The binder covers a patch of the target made mostly of loops, with short stretches of strand alongside and helices at the rim. The target is a protein of a HicA family toxin-antitoxin system from Streptococcaceae, and the binder is a nanobody.

Target sequence: MGKEKELQKIKDNPKSVTPERLESLCKKYGFMWKQGTNHSITSHALLEESYPIPRHKPIKPVYVKKVIKMIEKVIELEEGLSDER

Starting nanobody: DVQLVESGGGLVQPGGSLRLSCAASGRTRGIIAMGWFRQAPGKEREFVVAITAVRTFPDAVSLEGRFTISRDNAKNTVYLQINSLRPEDTAVYYCASTNTGNADALYRPDAYDYWGQGTLVTVSS

Here is the predicted structure of the unmutated complex.
Amino acid sequence: MGKEKELQKIKDNPKSVTPERLESLCKKYGFMWKQGTNHSITSHALLEESYPIPRHKPIKPVYVKKVIKMIEKVIELEEGLSDER
Amino acid sequence: DVQLVESGGGLVQPGGSLRLSCAASGRTRGIIAMGWFRQAPGKEREFVVAITAVRTFPDAVSLEGRFTISRDNAKNTVYLQINSLRPEDTAVYYCASTNTGNADALYRPDAYDYWGQGTLVTVSS
């Protein structure tokens, strides 16, 4: 399944998203994912700040929605880097 | 297939300055970061600095503010300004590019997919 389709599925239903599923999506978009003591931490070289996510299953929708926004920002920034224009 | 071509190396006196250039061509779509590494004789290749569209690495100024990376988005070119040169800065300077978004990986040579042939900087002693 393509990463774009998976992104849309999670956007459409942010409830019941497991940490493993969100981690997999983030990695497909080039994010770093590290498991810390109380939180997992994700980041991307095109974003200035990392984002901690509490280590609960399932991940509460507020965190899923924030990560989705971060992924969408990376997509926007990568499109601005394209030399297709 | 990305091709990277460094230029601007040469012989300089201590305290002098150089500006190195790295032009990327080929399949530059998808490059997330470009970086500079250097290798002095008998030493391993060492990270100097890297840049993405939004920030530089490390966040703090490298080597007491003597090394500054910049980017010309229109030309897929990055520059390394080296000021207050010292004999210990003598090295071959390499440009490299990567499609990884993993910020922690940018400090390691193994994260970079493409490398230039290098440009020699010699600082007289």

All structures and binding changes here come from a model's prediction of each variant's interface, not from measurement. Residues are numbered sequentially along each chain, without an antibody numbering scheme.

At the start, the nanobody's CDR2 and CDR3 loops gather around target Ala45, Leu46 and Leu47, while CDR1 reaches the helix bearing target Glu78. Each mutant is made from, and compared with, the best design so far, called the baseline.

Relative to the baseline, does changing alanine 103 to glycine in CDR3 give a tighter or a looser binder?

Result: Looser, by prediction. The alanine's methyl group rests against target Ala45, and without it the model cannot place the nanobody reliably. Glycine removes that contact and frees the backbone, and either could be responsible.

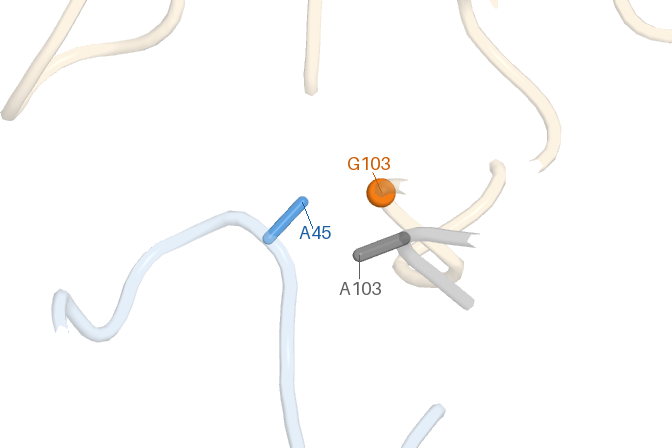
Alanine 103 to glycine beside target Ala45, with the old side chain in gray, the new in orange and target residues in blue. Here and below, any dashes link polar atoms that lie close in one sampled model; the description keeps to bonds found in a majority of the models.

Is phenylalanine 57 to tyrosine, in CDR2, an improvement over the baseline?

Result: No, it is a predicted step backward. The phenylalanine ring lies against target Ala45, whereas the mutant's position on the target is uncertain. The added hydroxyl may be awkward to accommodate near this nonpolar contact.

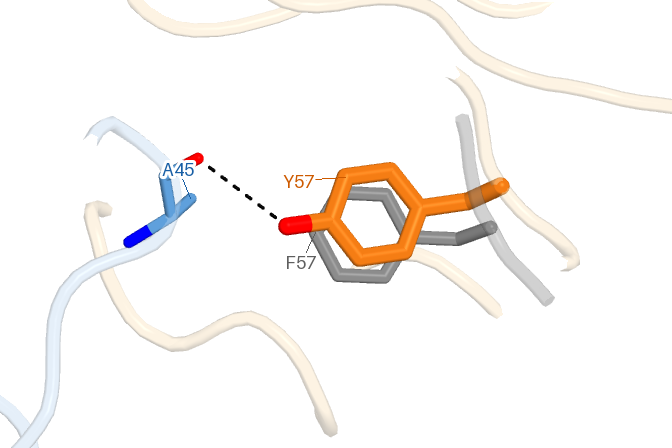
Phenylalanine 57 to tyrosine, with target Ala45.

Could isoleucine 32 to proline, in CDR1, cost the binder some of its grip?

Result: Yes, the predicted grip loosens sharply. The isoleucine touches target Leu46 and Glu78, spanning loop and helix, and no dependable complex emerges with proline. Its shorter reach and constrained backbone probably suit that span poorly.

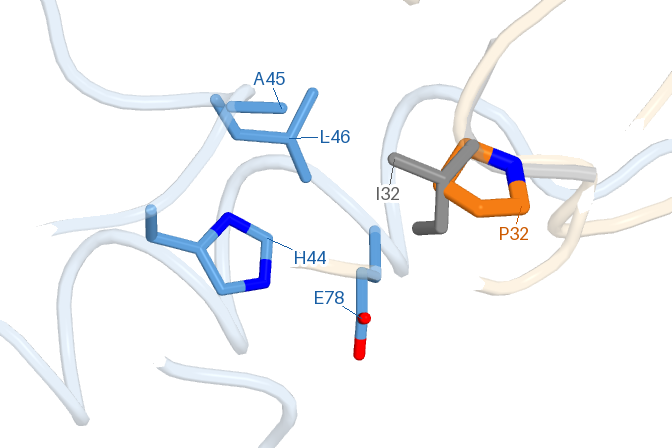
Isoleucine 32 to proline, overlaid on the earlier pose, near target Leu46 and Glu78.

Does phenylalanine 57 to isoleucine make the nanobody bind more tightly or more loosely than the baseline?

Result: More loosely, the model predicts. The ring's contact with target Ala45 gives way to an uncertain binding arrangement. Isoleucine is also hydrophobic, so that property alone seems insufficient in this baseline.

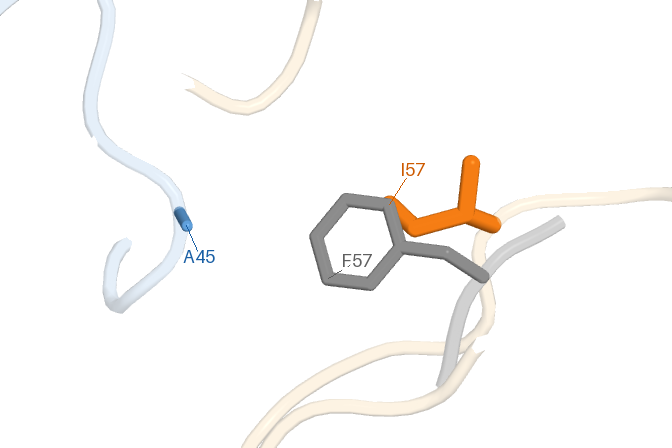
Phenylalanine 57 to isoleucine, with target Ala45.

Does arginine 55 to tyrosine, in CDR2, improve on the baseline?

Result: No, predicted binding takes a large step backward. The arginine hydrogen bonds to the backbone of target Leu47, and the mutant cannot be placed with confidence. A rigid aromatic ring probably cannot present a donor where the long, flexible arginine does.

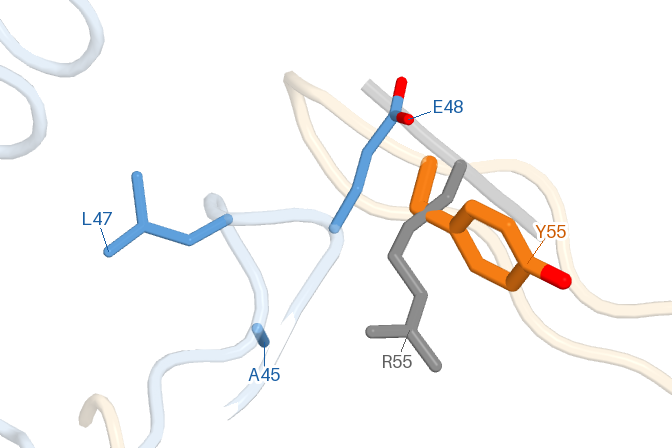
Arginine 55 to tyrosine, overlaid on the earlier pose, near target Ala45, Leu47 and Glu48.

Might changing the binder's isoleucine 32 to methionine weaken its hold?

Result: Yes, the modelled hold weakens, though less than with proline. The fit against target Leu46 and Glu78 has no trustworthy counterpart in the mutant. Methionine is nonpolar but unbranched and more mobile, which suggests that isoleucine's shape matters.

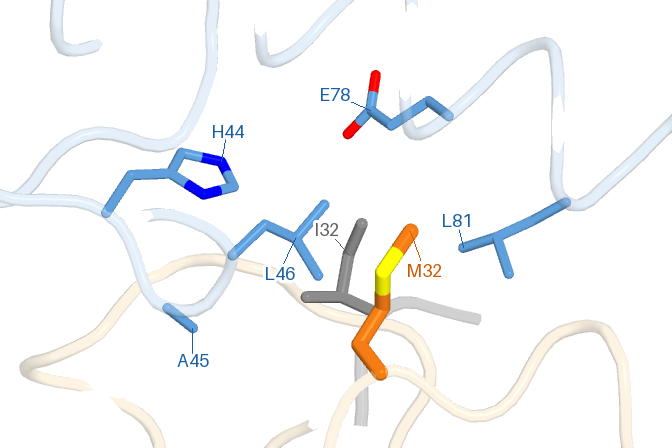
Isoleucine 32 to methionine, near target Leu46, Glu78 and Leu81.

Is the CDR3 mutant alanine 103 to methionine a tighter or a looser binder than the baseline?

Result: Tighter, by prediction. Alanine reaches only target Ala45, while methionine lies along Ser43, His44 and Ala45. Taken with the glycine mutant, this suggests that the position benefits from a side chain that covers more of the target's surface. The edit joins the baseline.

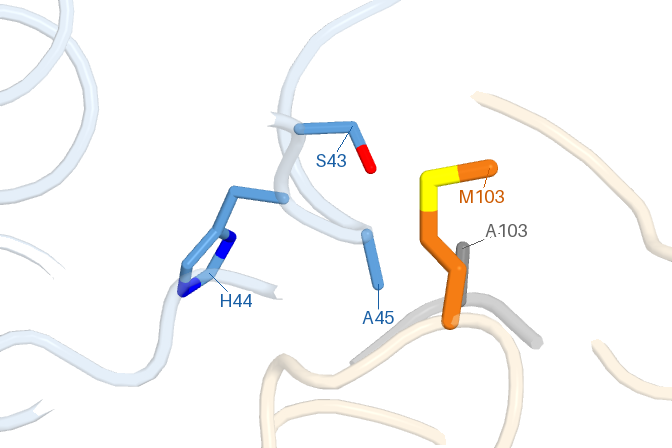
Alanine 103 to methionine, with target Ser43, His44 and Ala45.

Is arginine 29 to serine, in CDR1, an improvement for binding?

Result: No, it is predicted to be on par. Both residues touch target Ser82, so arginine's length and charge appear to add little here. The baseline keeps its arginine.

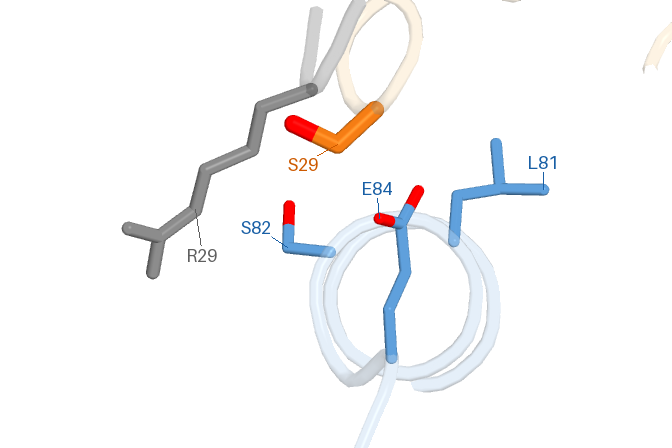
Arginine 29 to serine, with target Leu81, Ser82 and Glu84.

Could phenylalanine 57 to methionine cost the nanobody some grip?

Result: Yes, the computed grip loosens. Phenylalanine leans on target Ala45, but methionine makes no lasting contact with the target. A flexible chain may settle there less readily than a flat ring.

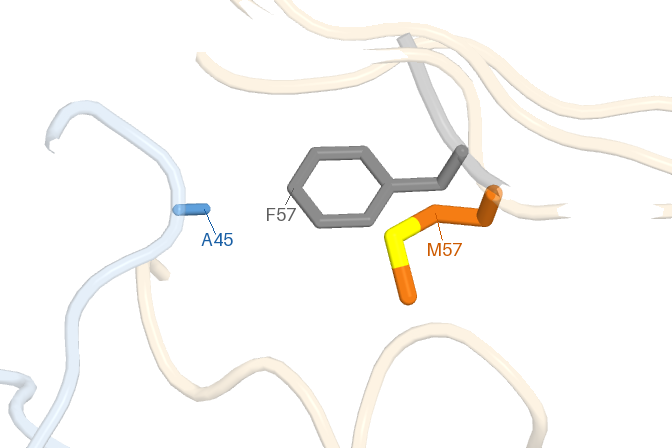
Phenylalanine 57 to methionine, with target Ala45.

With Met103 now in the binder, is phenylalanine 57 to tyrosine a tighter or a looser mutant?

Result: Much looser, in the prediction. The baseline's ring still meets target Ala45, and adding a hydroxyl again leaves the complex in doubt. The gain in CDR3 evidently does not make tyrosine acceptable.

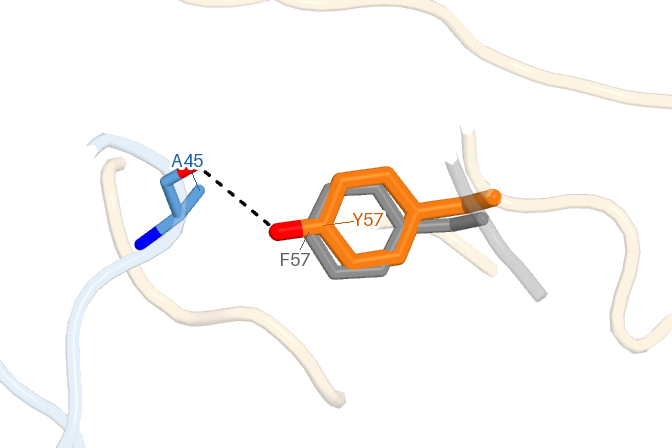
Phenylalanine 57 to tyrosine, beside target Ala45.

Does changing the binder's phenylalanine 57 to glycine improve on the baseline?

Result: No, it is a large predicted setback. The side chain that meets target Ala45 is gone, and the model finds no convincing placement. Extra flexibility in CDR2 may compound the loss.

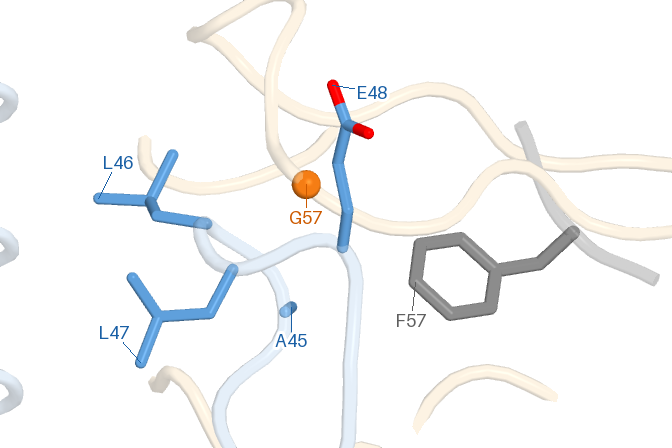
Phenylalanine 57 to glycine, overlaid on the earlier pose, with target Ala45 through Glu48.

Could leucine 106 to proline, in CDR3, loosen the binder's grip?

Result: Yes, the expected grip is far weaker. Leucine only grazes target Ala45, yet the proline mutant has no reliable bound position. So slight a contact hardly explains the loss; proline may instead distort CDR3 by restricting the backbone and removing an amide hydrogen.

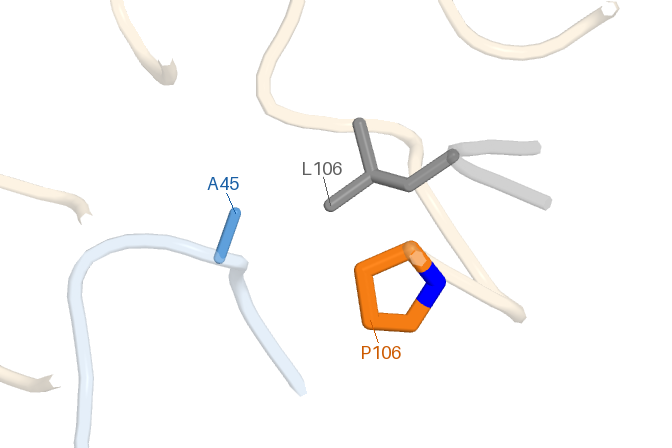
Leucine 106 to proline, with target Ala45.

Relative to the baseline, does arginine 55 to asparagine in CDR2 tighten or loosen binding?

Result: It greatly loosens predicted binding. Here the arginine hydrogen bonds to the backbone of target Leu47 and Glu48 and rests against Glu48. With asparagine, the arrangement becomes uncertain. Its amide can also donate hydrogen bonds, but probably falls short of these partners.

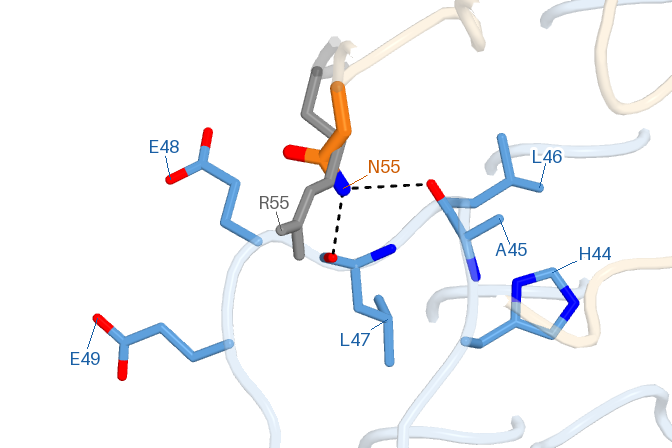
Arginine 55 to asparagine, with target His44 through Glu49.

Is glycine 101 to threonine, in CDR3, an improvement over the baseline?

Result: Yes, a large predicted improvement. Glycine makes a backbone-to-backbone hydrogen bond with target Ala45. Threonine instead bonds through its backbone to target His44, nestles against Leu46 and hydrogen bonds to Glu78. Having both a methyl and a hydroxyl plausibly suits a site with a leucine beside a carboxylate.

The nanobody also shifts on the target. Its Ile32 now touches target Leu81, its Arg55 bonds to target Ser50 in place of the Glu48 backbone, and its Asn102 trades a backbone hydrogen bond with target Gly30 for a packing contact there. Its Met103 loses touch with target Ala45. The gain may therefore owe something to the whole rearrangement. This mutant becomes the baseline.

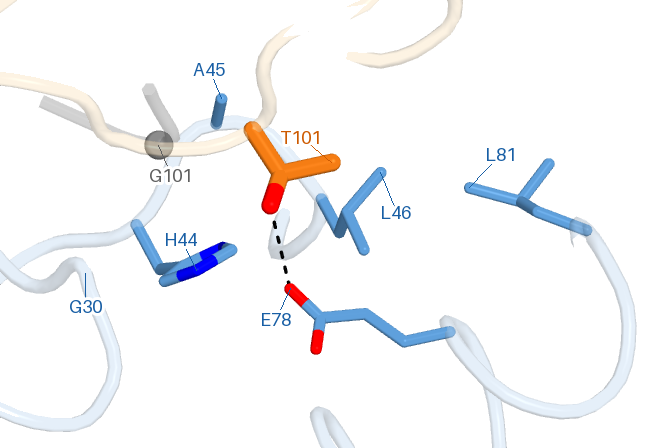
Glycine 101 to threonine, with target His44, Ala45, Leu46 and Glu78.

On this baseline, could phenylalanine 57 to isoleucine cost the binder some of its grip?

Result: No, the predicted grip tightens, and the edit is kept. After the shift, neither phenylalanine nor isoleucine stays in contact with the target, so contacts do not explain the gain. The same edit hurts the starting design, where the ring touches target Ala45; the shift may have released the position from that role.

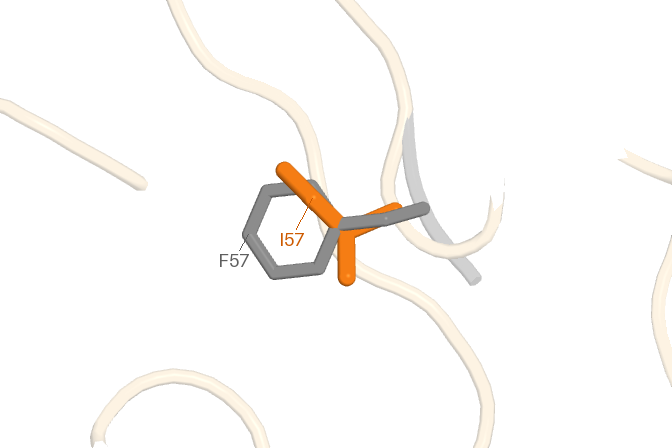
Phenylalanine 57 to isoleucine, with no target residue near enough to be drawn.

Is the CDR2 mutant threonine 52 to asparagine a tighter or a looser binder?

Result: Far looser, as modelled. Threonine both hydrogen bonds to the backbone of target Ala45 and presses against that residue, while the mutant yields no credible complex. Asparagine remains polar, but its longer reach and lack of a methyl probably spoil this close fit.

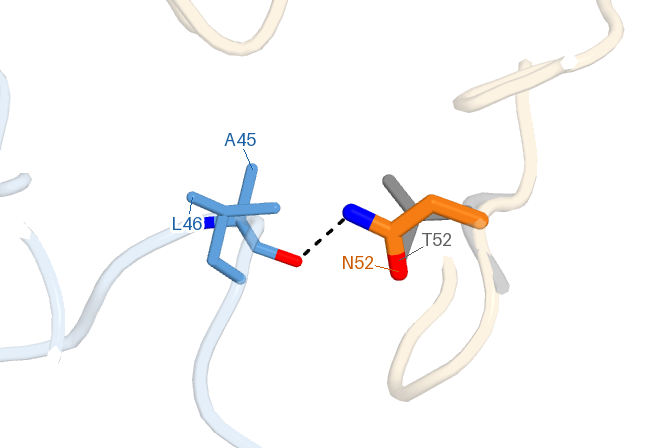
Threonine 52 to asparagine, with target Ala45 and Leu46.

Does tyrosine 107 to aspartate, in CDR3, improve binding?

Result: No, predicted binding falls steeply. The tyrosine lies against target Met32, and with aspartate the nanobody's placement is unresolved. Aromatic rings pair well with methionine, and a small charged group likely cannot replace that surface.

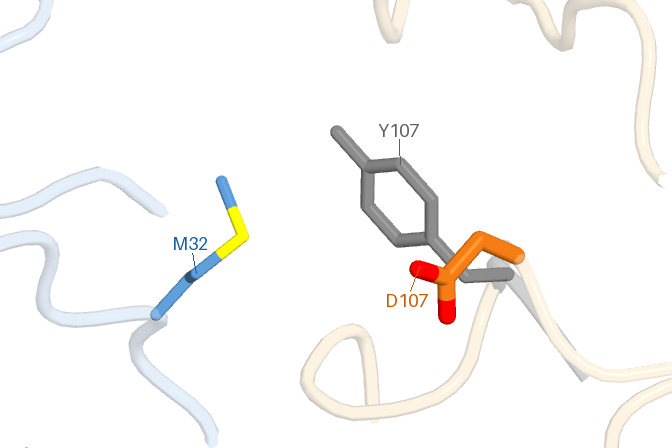
Tyrosine 107 to aspartate, overlaid on the earlier pose, with target Met32.

Could arginine 55 to isoleucine weaken the nanobody's hold?

Result: Yes, the computed hold weakens greatly. The arginine now touches target Ala45 and hydrogen bonds to Ser50 and the Leu47 backbone. Isoleucine's side chain can form no such bonds, and the model is unsure where the mutant sits. As with tyrosine and asparagine, the likely loss is arginine's combination of reach and hydrogen bond donors.

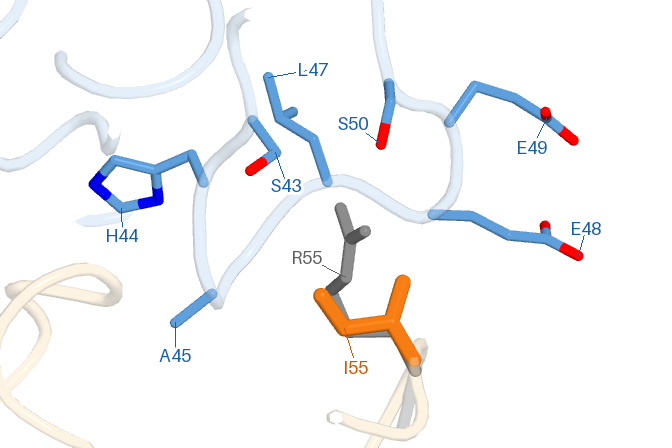
Arginine 55 to isoleucine, overlaid on the earlier pose, with target Ala45, Leu47 and Ser50.

The best design carries alanine 103 to methionine, glycine 101 to threonine and phenylalanine 57 to isoleucine. Its interface is modelled with confidence, and it is predicted to bind far better than the starting nanobody.

Final sequence: DVQLVESGGGLVQPGGSLRLSCAASGRTRGIIAMGWFRQAPGKEREFVVAITAVRTIPDAVSLEGRFTISRDNAKNTVYLQINSLRPEDTAVYYCASTNTTNMDALYRPDAYDYWGQGTLVTVSS

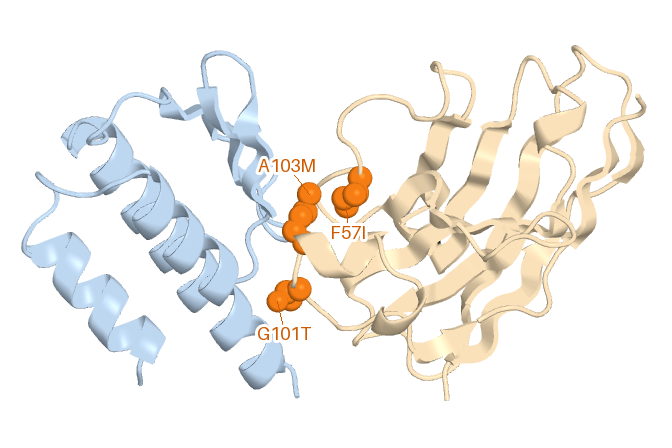
The whole final complex, with the target in pale blue, the binder in pale orange and side chains that differ from the start as orange spheres.

So what does this target want from a binder? The predictions favor hydrogen bonds to its loop from His44 to Ser50, surrounded by close packing. In CDR2, that means a compact Thr52 against target Ala45 and a long, hydrogen-bonding Arg55 reaching target Leu47 and Ser50. In CDR1, they favor the branched, nonpolar Ile32, which ends up against target Leu81.

In CDR3, they favor Thr101, which serves both target Leu46 and Glu78, and an aromatic Tyr107 against target Met32. They also favor the long Met103, which in the final complex covers target Met32, Ser43, His44 and, once again, Ala45, while its backbone bonds to that of Gly30.

The predictions argue against proline at binder positions 32 and 106, glycine at 57 and 103, aspartate at 107, and seemingly mild polar swaps at 52 and 55. Binder position 57 depends on context: phenylalanine is the best residue tried while it touches the target, and isoleucine is preferred once it does not. When a binder shifts on its target, a rejected edit can be worth trying again.